A tyrosine on an accessible β-strand marks the binding site on FadM, an acyl-CoA thioesterase from Chitinophagaceae. The strand offers its backbone for pairing with a 64-residue minibinder, and the tyrosine ring offers a surface for the binder's helix. All structures and binding outcomes described here are computed, and none is measured.

Target sequence: MSRVKLHIPADLPFYTQIPVRIEDINYGGHLGHDALVSILQEARLHFLQKLDCSELDACGTGLIMGYLSVVYLQEGHYGDQLRIGIGVSEIQRSTVELCYAVSVTRSGNHVPLAEAITGLVCFDYARRKVQAVPSTLRNRLQPYLIAGNQSKLDFS

Starting binder: SYYYVIIVFSPDYDSSKFATVVYDEDDGKFYFYVYDGDNVTVYEYTPDEDDTLSDIVDEALEKL

This is the structural model for those sequences.
């Protein structure tokens, strides 16, 4: 059985909770794939706020999404209280890579729903150009760096 | 069942240019759907065991 898997650690250095709302439900009665992406953005805003940052101003730089990878493990439902873990998987020259683990507790059982990675590119809105990750931002992200090979794909 | 989707955005701030990448479990290949406005071009890529997410993103960026 071949599957592409993200290698995200079970324990992450930041957690937040976000409820699934009725507007997040697709016609099939489950949490929509695009709604999950929006929920990941909200969780990311919570994480950035912990660093006294936002997507428009993260230590003097903007952040725009360069790429997003999502593995959908199990369906989310209306009323789920999502537990979302975030860690910094890599800090590149101009990109901060965040990883996400999305889970819920149902009837006392822990259920993993999704795993994700976003590459956030440091962007100078005034000049409309990509720029290097500021040293201040790099330093603030250090406590949230996770070890390992989270970007390695597994074709098992 | 698992679904694996990658979305890569154009770095030149043009929202009409992006790629979606889908992994086909049956043939073991990635399919890159590269959008440029109304046009879509499909590429395939056979990964090797050492490929990373960054490698796939770079492959998509070369097509954008």
């Amino acid at each position: 059985m071949s599957r592409v898997k993200l290698h995200i650690p079970a324990d992450l250095p930041f957690y937040t909770q976000i409820p699934v709302r009725i507007e997040d439900i697709n016609y099939g009665g489950h949490l929509g794939h695009d709604a999950l992406v929006s929920i990941l953005q909200e969780a990311r805003l919570h994480f950035l706020q912990k660093l006294d940052c936002s997507e428009l101003d993260a230590c003097g730089t903007g952040l725009i999404m360069g790429y997003l990878s999502v593995v959908y493990l199990q369906e989310g439902h209306y009323g789920d209280q999502l537990r979302i873990g975030i860690g910094v998987s890599e800090i590149q020259r101009s990109t901060v890579e965040l990883c996400y683990a999305v889970s819920v507790t149902r009837s006392g059982n822990h259920v993993p729903l999704a795993e994700a990675i976003t590459g956030l590119v440091c962007f100078d809105y005034a000049r409309r150009k990509v720029q290097a990750v500021p040293s201040t931002l790099r330093n603030r992200l250090q406590p949230y760096l996770i070890a390992g090979n989270q970007s390695k794909l597994d074709f098992s | 069942s698992y679904y694996y989707v990658i979305i890569v955005f154009s770095p030149d701030y043009d929202s009409s240019k992006f790629a979606t990448v889908v992994y086909d479990e049956d043939d073991g290949k990635f399919y890159f759907y590269v959008y440029d406005g109304d046009n879509v071009t499909v590429y395939e890529y056979t990964p090797d065991e050492d490929d990373t997410l960054s490698d796939i993103v770079d492959e998509a960026l070369e097509k954008l």

The tyrosine is target Y67, which lies against L53 and V57 of the binder's helix. Along the binder's first strand, Y3, V5, I7 and F9 form backbone hydrogen bonds with target Y72, V70, L68 and G66, respectively. Residues below belong to the binder unless assigned to the target. Each candidate is made from and compared with the parent, the best design up to that point.

With D50Q and V57M, the predicted grip on the target is looser than before. In the parent, loop residue D50 has no stable contact, while V57 rests on target Y67. The longer, more flexible methionine may fit that ring poorly, but the candidate cannot be placed reliably enough to tell.

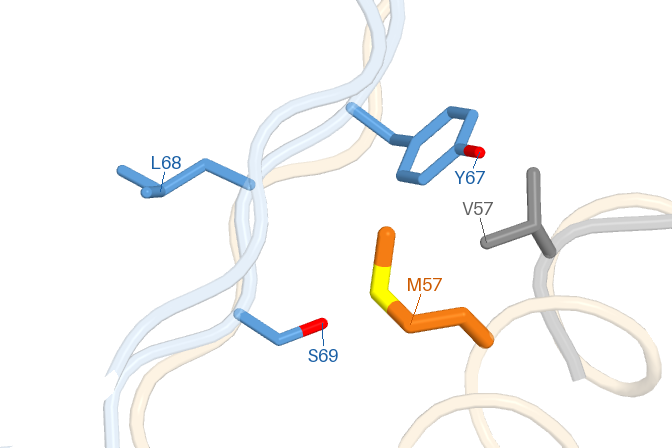
V57M near target Y67, L68 and S69, with the old side chain in gray, the new one in orange and target residues in blue. The close-ups each come from a single predicted structure, whose polar contacts are dashed; the text counts only contacts that most of the models share.

As a result of Y13W and V57M, predicted affinity is lost. Loop residue Y13 originally lies against target F123, and the new binding geometry is uncertain. The recurrence of V57M casts suspicion on it, although the bulkier tryptophan may also contribute.

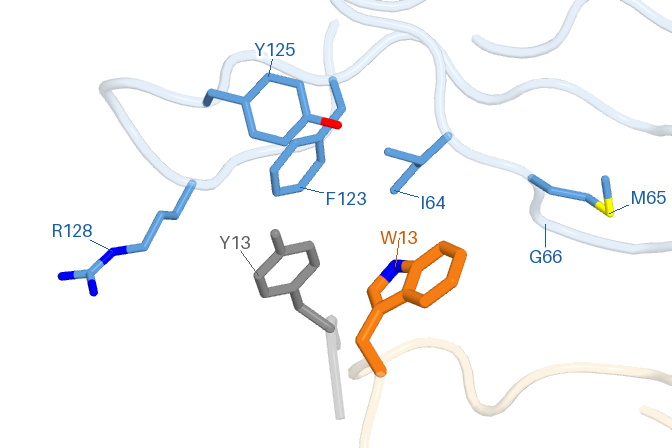
Y13W near target I64, F123 and R128.

The F30L and L53M candidate keeps its modelled affinity, and the parent stays. On the third strand, L30 retains target F155 but gives up target L153. M53 picks up that leucine, leaves target S69 and stays on target Y67, I117 and S151. This exchange may be compensatory, although Y3 and V5 also lose their backbone bonds to the target.

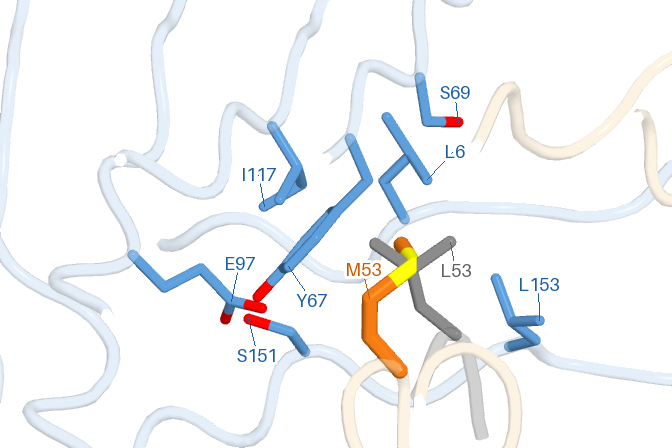
L53M among target Y67, I117, S151 and L153.

The E25S and L53M candidate is predicted to bind worse. Serine cannot reproduce the salt bridge from loop residue E25 to target R3. Since L53M is tolerated alongside F30L, E25S is the likelier cause, but there is no dependable structure to confirm a mechanism.

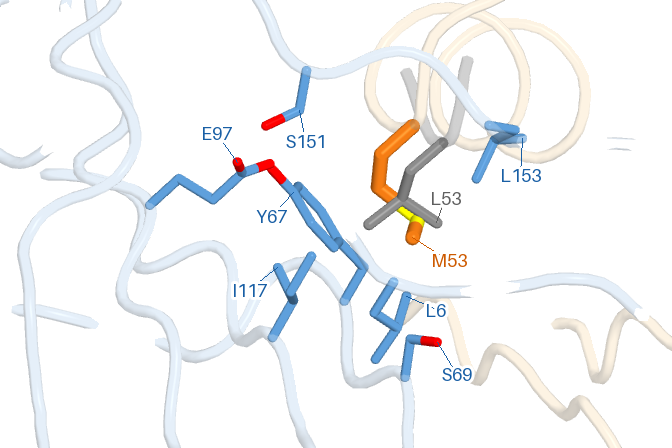
L53M with target Y67, S69 and I117.

For V8A with L53Y, the prediction is weaker binding. V8, on the first strand, only grazes target G66 and Y67, whereas L53 sits among target Y67, S69, I117 and S151. A rigid aromatic ring may be too large for that space, though the new contacts are unresolved.

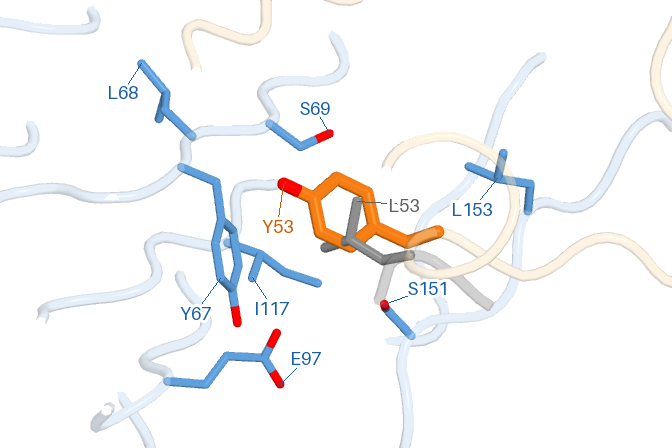
L53Y near target Y67, S69, I117 and S151.

With E25D and L53V, the modelled grip is no tighter or looser, and neither mutation is kept. The shorter D25 loses the salt bridge and touches target S2 instead. V53 packs against target Y67, I117 and L153, suggesting that a smaller aliphatic group can serve here. Elsewhere, T52 gains contact with target Q150, while Y2 loses some packing and Y3 its backbone bond.

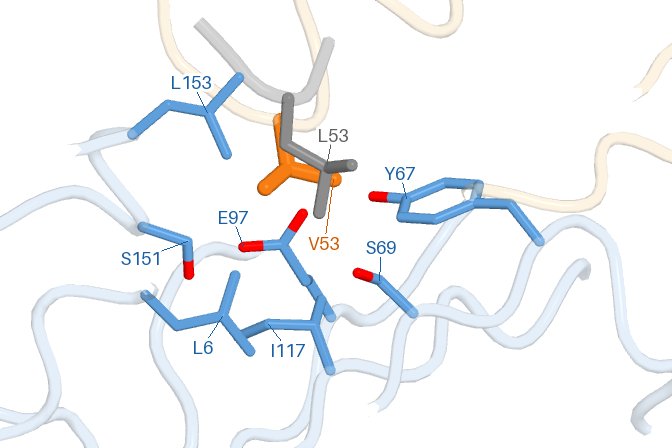
L53V among target Y67, I117 and L153.

As a result of F9Y and I56H, computed affinity is lost. In the parent, F9 covers target M65 and G66, and helix residue I56 meets target L153. Both mutations bring polar groups to contacts made by nonpolar side chains, which may be costly, but without a reliable complex neither can be singled out.

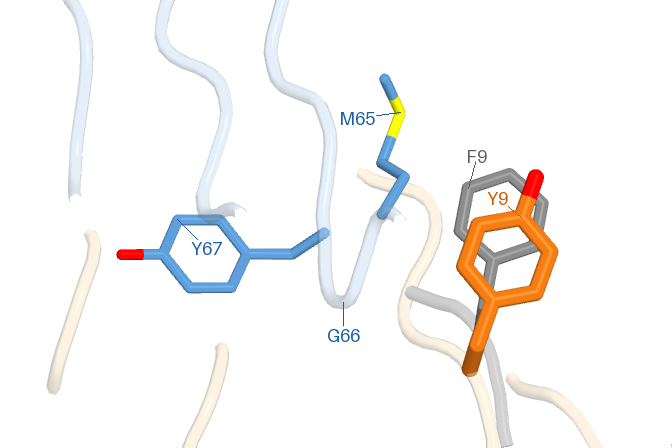
F9Y beside target M65, G66 and Y67.

The Y4L and E25A candidate keeps its predicted affinity, so the parent stands. On the first strand, L4 keeps target V4 and V71 but loses target L6 and L153 and the hydrogen bond to target S69. A25 trades the salt bridge for contact with target S2. Neither polar interaction appears essential, so loss of the bridge alone is unlikely to explain the E25S result.

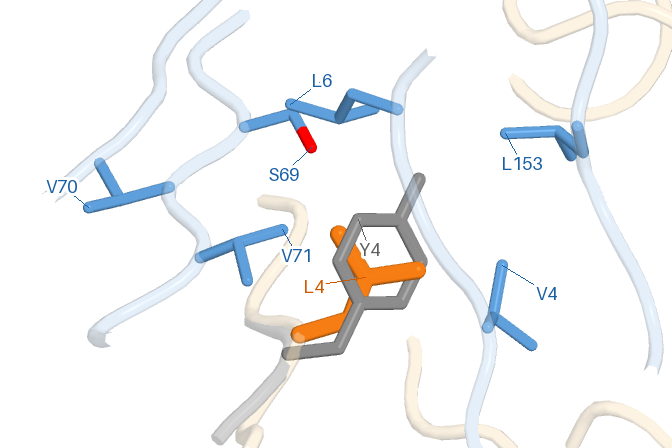
Y4L near target V4, S69 and V71.

The V5W and P47W candidate is expected to bind worse. In the parent, V5 pairs with target V70 through its backbone, and loop residue P47 leans on target F155. Two large indole rings may crowd the interface, although the modelled arrangement is too uncertain to show this.

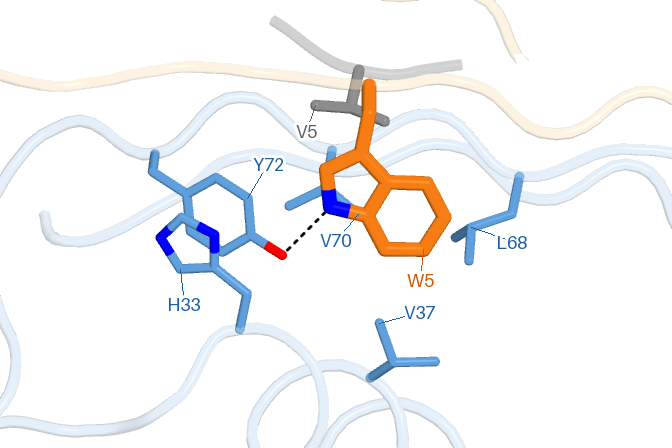
V5W near target H33, V37, V70 and Y72.

For I6L with D48K, the prediction is much better binding, and this candidate becomes the parent. On the first strand, I6 only skims target L68 and S69, whereas L6 packs against that serine. Loop position 48 remains at the fringe of target F155. Y23, on the second strand, gains packing and a hydrogen bond with target S2, Y4 exchanges target L6 and L153 for V70, and Y2 leaves target L73. Leucine's different branching may seat the strand better, but the charge reversal at position 48 could also matter.

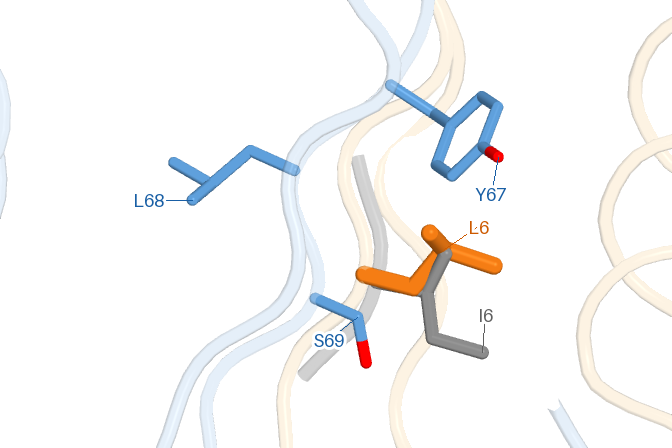
I6L beside target Y67, L68 and S69.

With Y2D and L53R, the predicted grip is far looser. Both new residues form salt bridges, D2 with target R3 and R53 with target E97. However, loop position 2 loses target V71 and a hydrogen bond to the backbone of target V4, while position 53 leaves target S69 and L153. Y3 also loses its packing and its backbone bond to target Y72. The ion pairs apparently do not repay the lost packing and strand pairing.

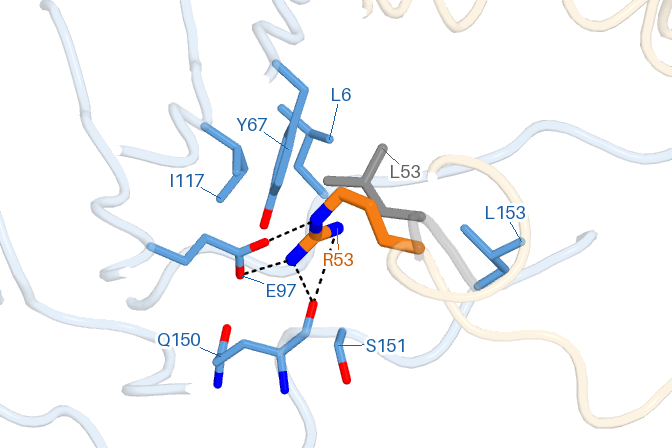
L53R among target E97, I117, Q150 and S151.

As a result of Y3K and E25P, modelled affinity is lost. K3 preserves the tyrosine's contacts with target H33 and Y72 and adds a hydrogen bond to the histidine. P25 gives up target M1 and the bridge to target R3, and only brushes target S2. The contacts point toward the proline, which may constrain its loop, though the two mutations are not tested separately.

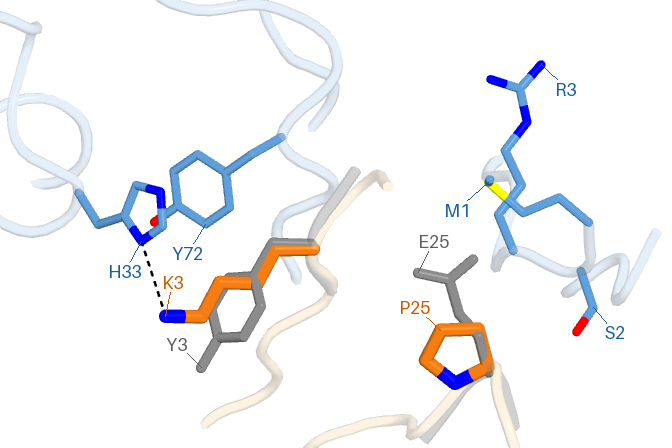
Y3K and E25P with target M1, S2, R3, H33 and Y72.

The V5I and E25R candidate keeps its computed affinity and is not carried forward. I5 maintains the backbone bond to target V70. R25 still touches target M1, but replaces the salt bridge with a positive charge close to target R3. Tolerance of this reversal again suggests that the bridge contributes little.

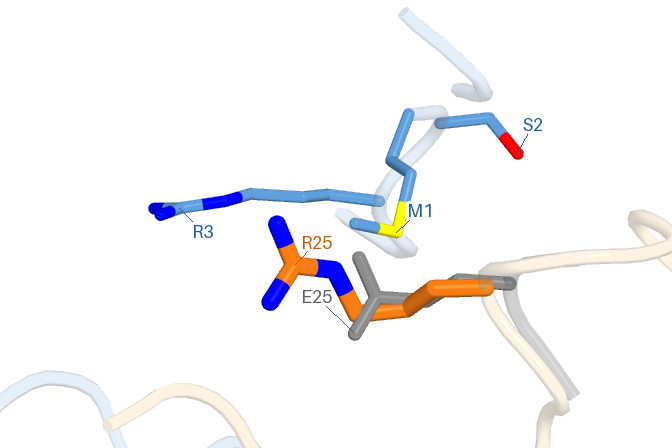
E25R near target M1, S2 and R3.

The Y4I and L53K candidate is predicted to bind much worse. Y4 contacts target V4, S69, V70 and V71, whereas I4 scarcely reaches the first of these. K53 forms a salt bridge with target E97 and a hydrogen bond with target Y67, but loses the backbone bond to target S151. The binder shifts, and Y2 loses its contacts. Since leucine is tolerated at position 4, loss of the ring alone seems insufficient, and a charge at position 53 is again suspect.

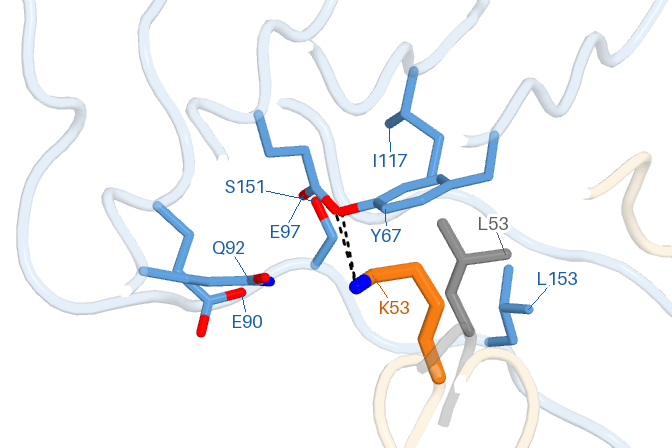
L53K among target Y67, E97, I117 and S151.

For V5M with F9N, the prediction is better binding, and both mutations enter the parent. M5 keeps the backbone bond to target V70 and now reaches target Y72. N9 keeps the backbone bond to target G66 and replaces the phenylalanine's packing with a hydrogen bond to the backbone of target M65. Either the flexible nonpolar chain against a tyrosine or the amide beside exposed backbone could account for the gain.

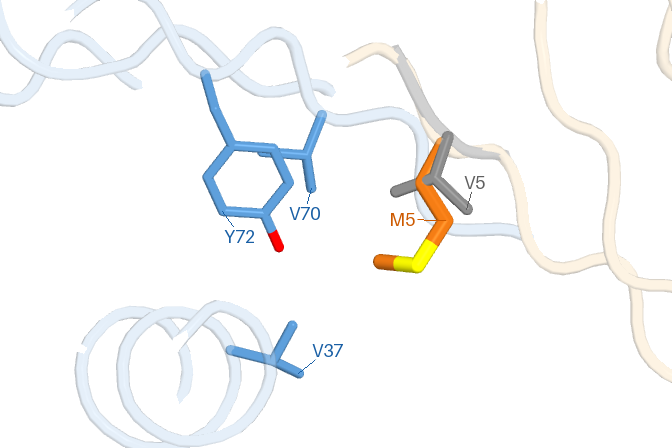
V5M near target V37, V70 and Y72.

With Y4F and I7L, the modelled grip is unchanged, and so is the parent. Lacking the hydroxyl, F4 loses the hydrogen bond to target S69 and packs only against target V4 and V71. L7 preserves the backbone bond to target L68. New contacts from M5 to target S69 and V70 may offset the loss.

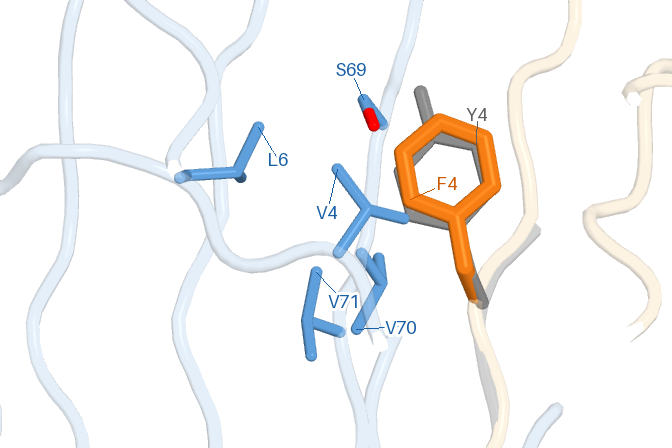
Y4F near target V4, S69, V70 and V71.

As a result of S1D and Y2F, predicted affinity is lost. Position 1 makes little or no contact in either form. Y2 lies against target R3 and V71 and hydrogen-bonds to the backbone of target V4, whereas F2 moves to target H33 and Y72. Y23 also stops packing against target S2. The Y2 hydroxyl may help hold the target's N-terminal segment against the binder.

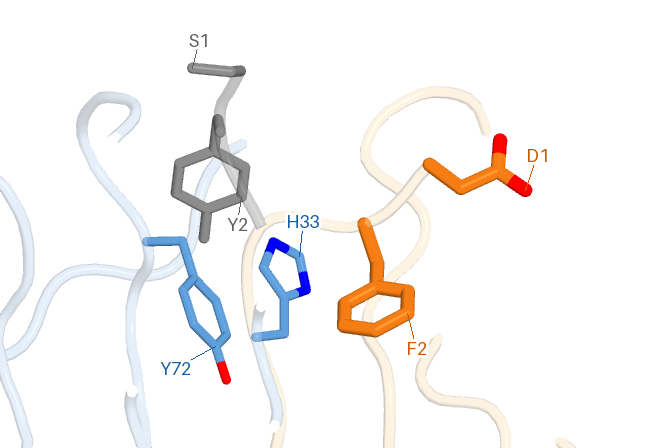
Y2F and S1D near target H33 and Y72, with the old binder superimposed on the new pose.

The Y13F and V57I candidate gains computed affinity and becomes the parent. F13 keeps target I64 and F123, exchanges target V130 for G66 and V121, and adds a backbone hydrogen bond to target R128. Removing the hydroxyl may let the ring settle further into this nonpolar patch. I57 stays on target Y67 with one more carbon than valine, and may share the credit.

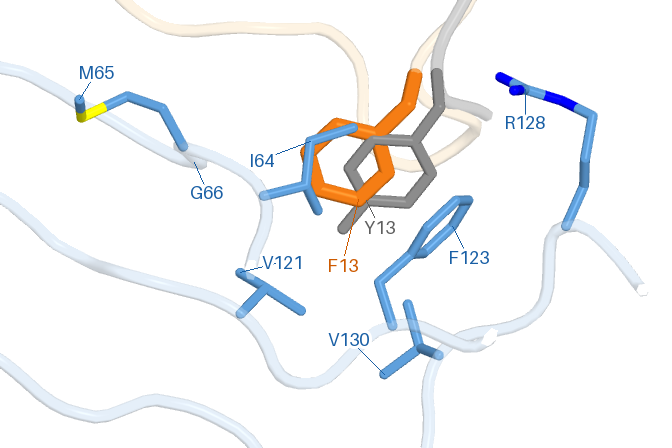
Y13F among target I64, G66, V121, F123 and R128.

The D12E and F13T candidate is predicted to bind far worse. Loop residue D12 only grazes target R128, and the longer E12 reaches target V130. T13, however, retains none of the phenylalanine's contacts. A small polar side chain probably cannot cover the patch around target F123.

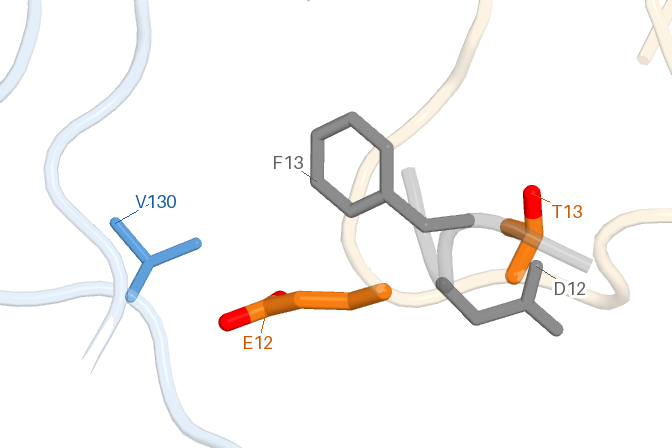
F13T and D12E near target V130, with the old binder superimposed on the new pose.

The best design overall is the Y13F and V57I candidate, which also carries I6L, D48K, V5M and F9N. It is predicted to bind far better than the starting binder, and its interface is modelled with confidence.

Final binder: SYYYMLIVNSPDFDSSKFATVVYDEDDGKFYFYVYDGDNVTVYEYTPKEDDTLSDIIDEALEKL

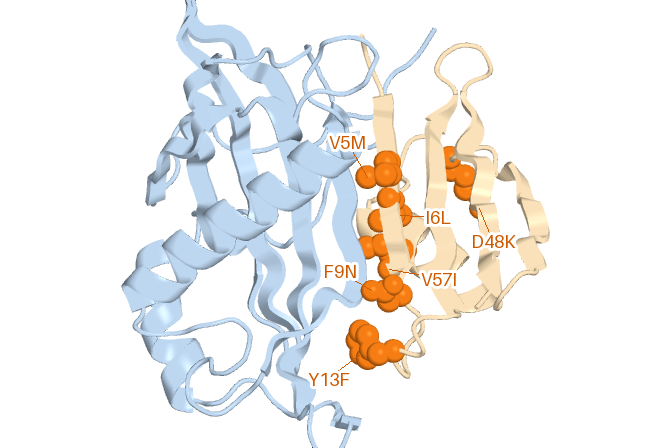
The final complex, with the target in pale blue, the binder in pale orange and side chains that differ from the start as orange spheres.

The predictions favor a binder that pairs its first strand with the target, with positions 3, 5, 7 and 9 bonded to the backbone of target Y72, V70, L68 and G66. Along that strand, the preferred combination has methionine at 5 against target Y72, leucine at 6 against target S69 and asparagine at 9 beside target M65, although every gain comes from a pair of mutations. Tyrosines at 2 and 23 hold the target's N-terminal segment, and position 4 accepts tyrosine, phenylalanine or leucine.

Nonpolar side chains carry most of the remaining interface. The models favor phenylalanine at 13 on target I64, V121 and F123, leucine at 53 near target I117 and L153, with methionine or valine tolerated, and a β-branched aliphatic residue at 57 on target Y67. Phenylalanine or leucine at 30 covers target F155, while the salt bridge from position 25 appears dispensable.

Predicted binding falls furthest in candidates with a positive charge at 53 or threonine at 13. It also falls in those that replace Y2, place methionine at 57, put serine or proline at 25, combine tyrosine at 9 with histidine at 56, or add bulky rings at 5, 13, 47 or 53. On this target, the predictions favor preserving strand pairing and nonpolar packing over adding salt bridges.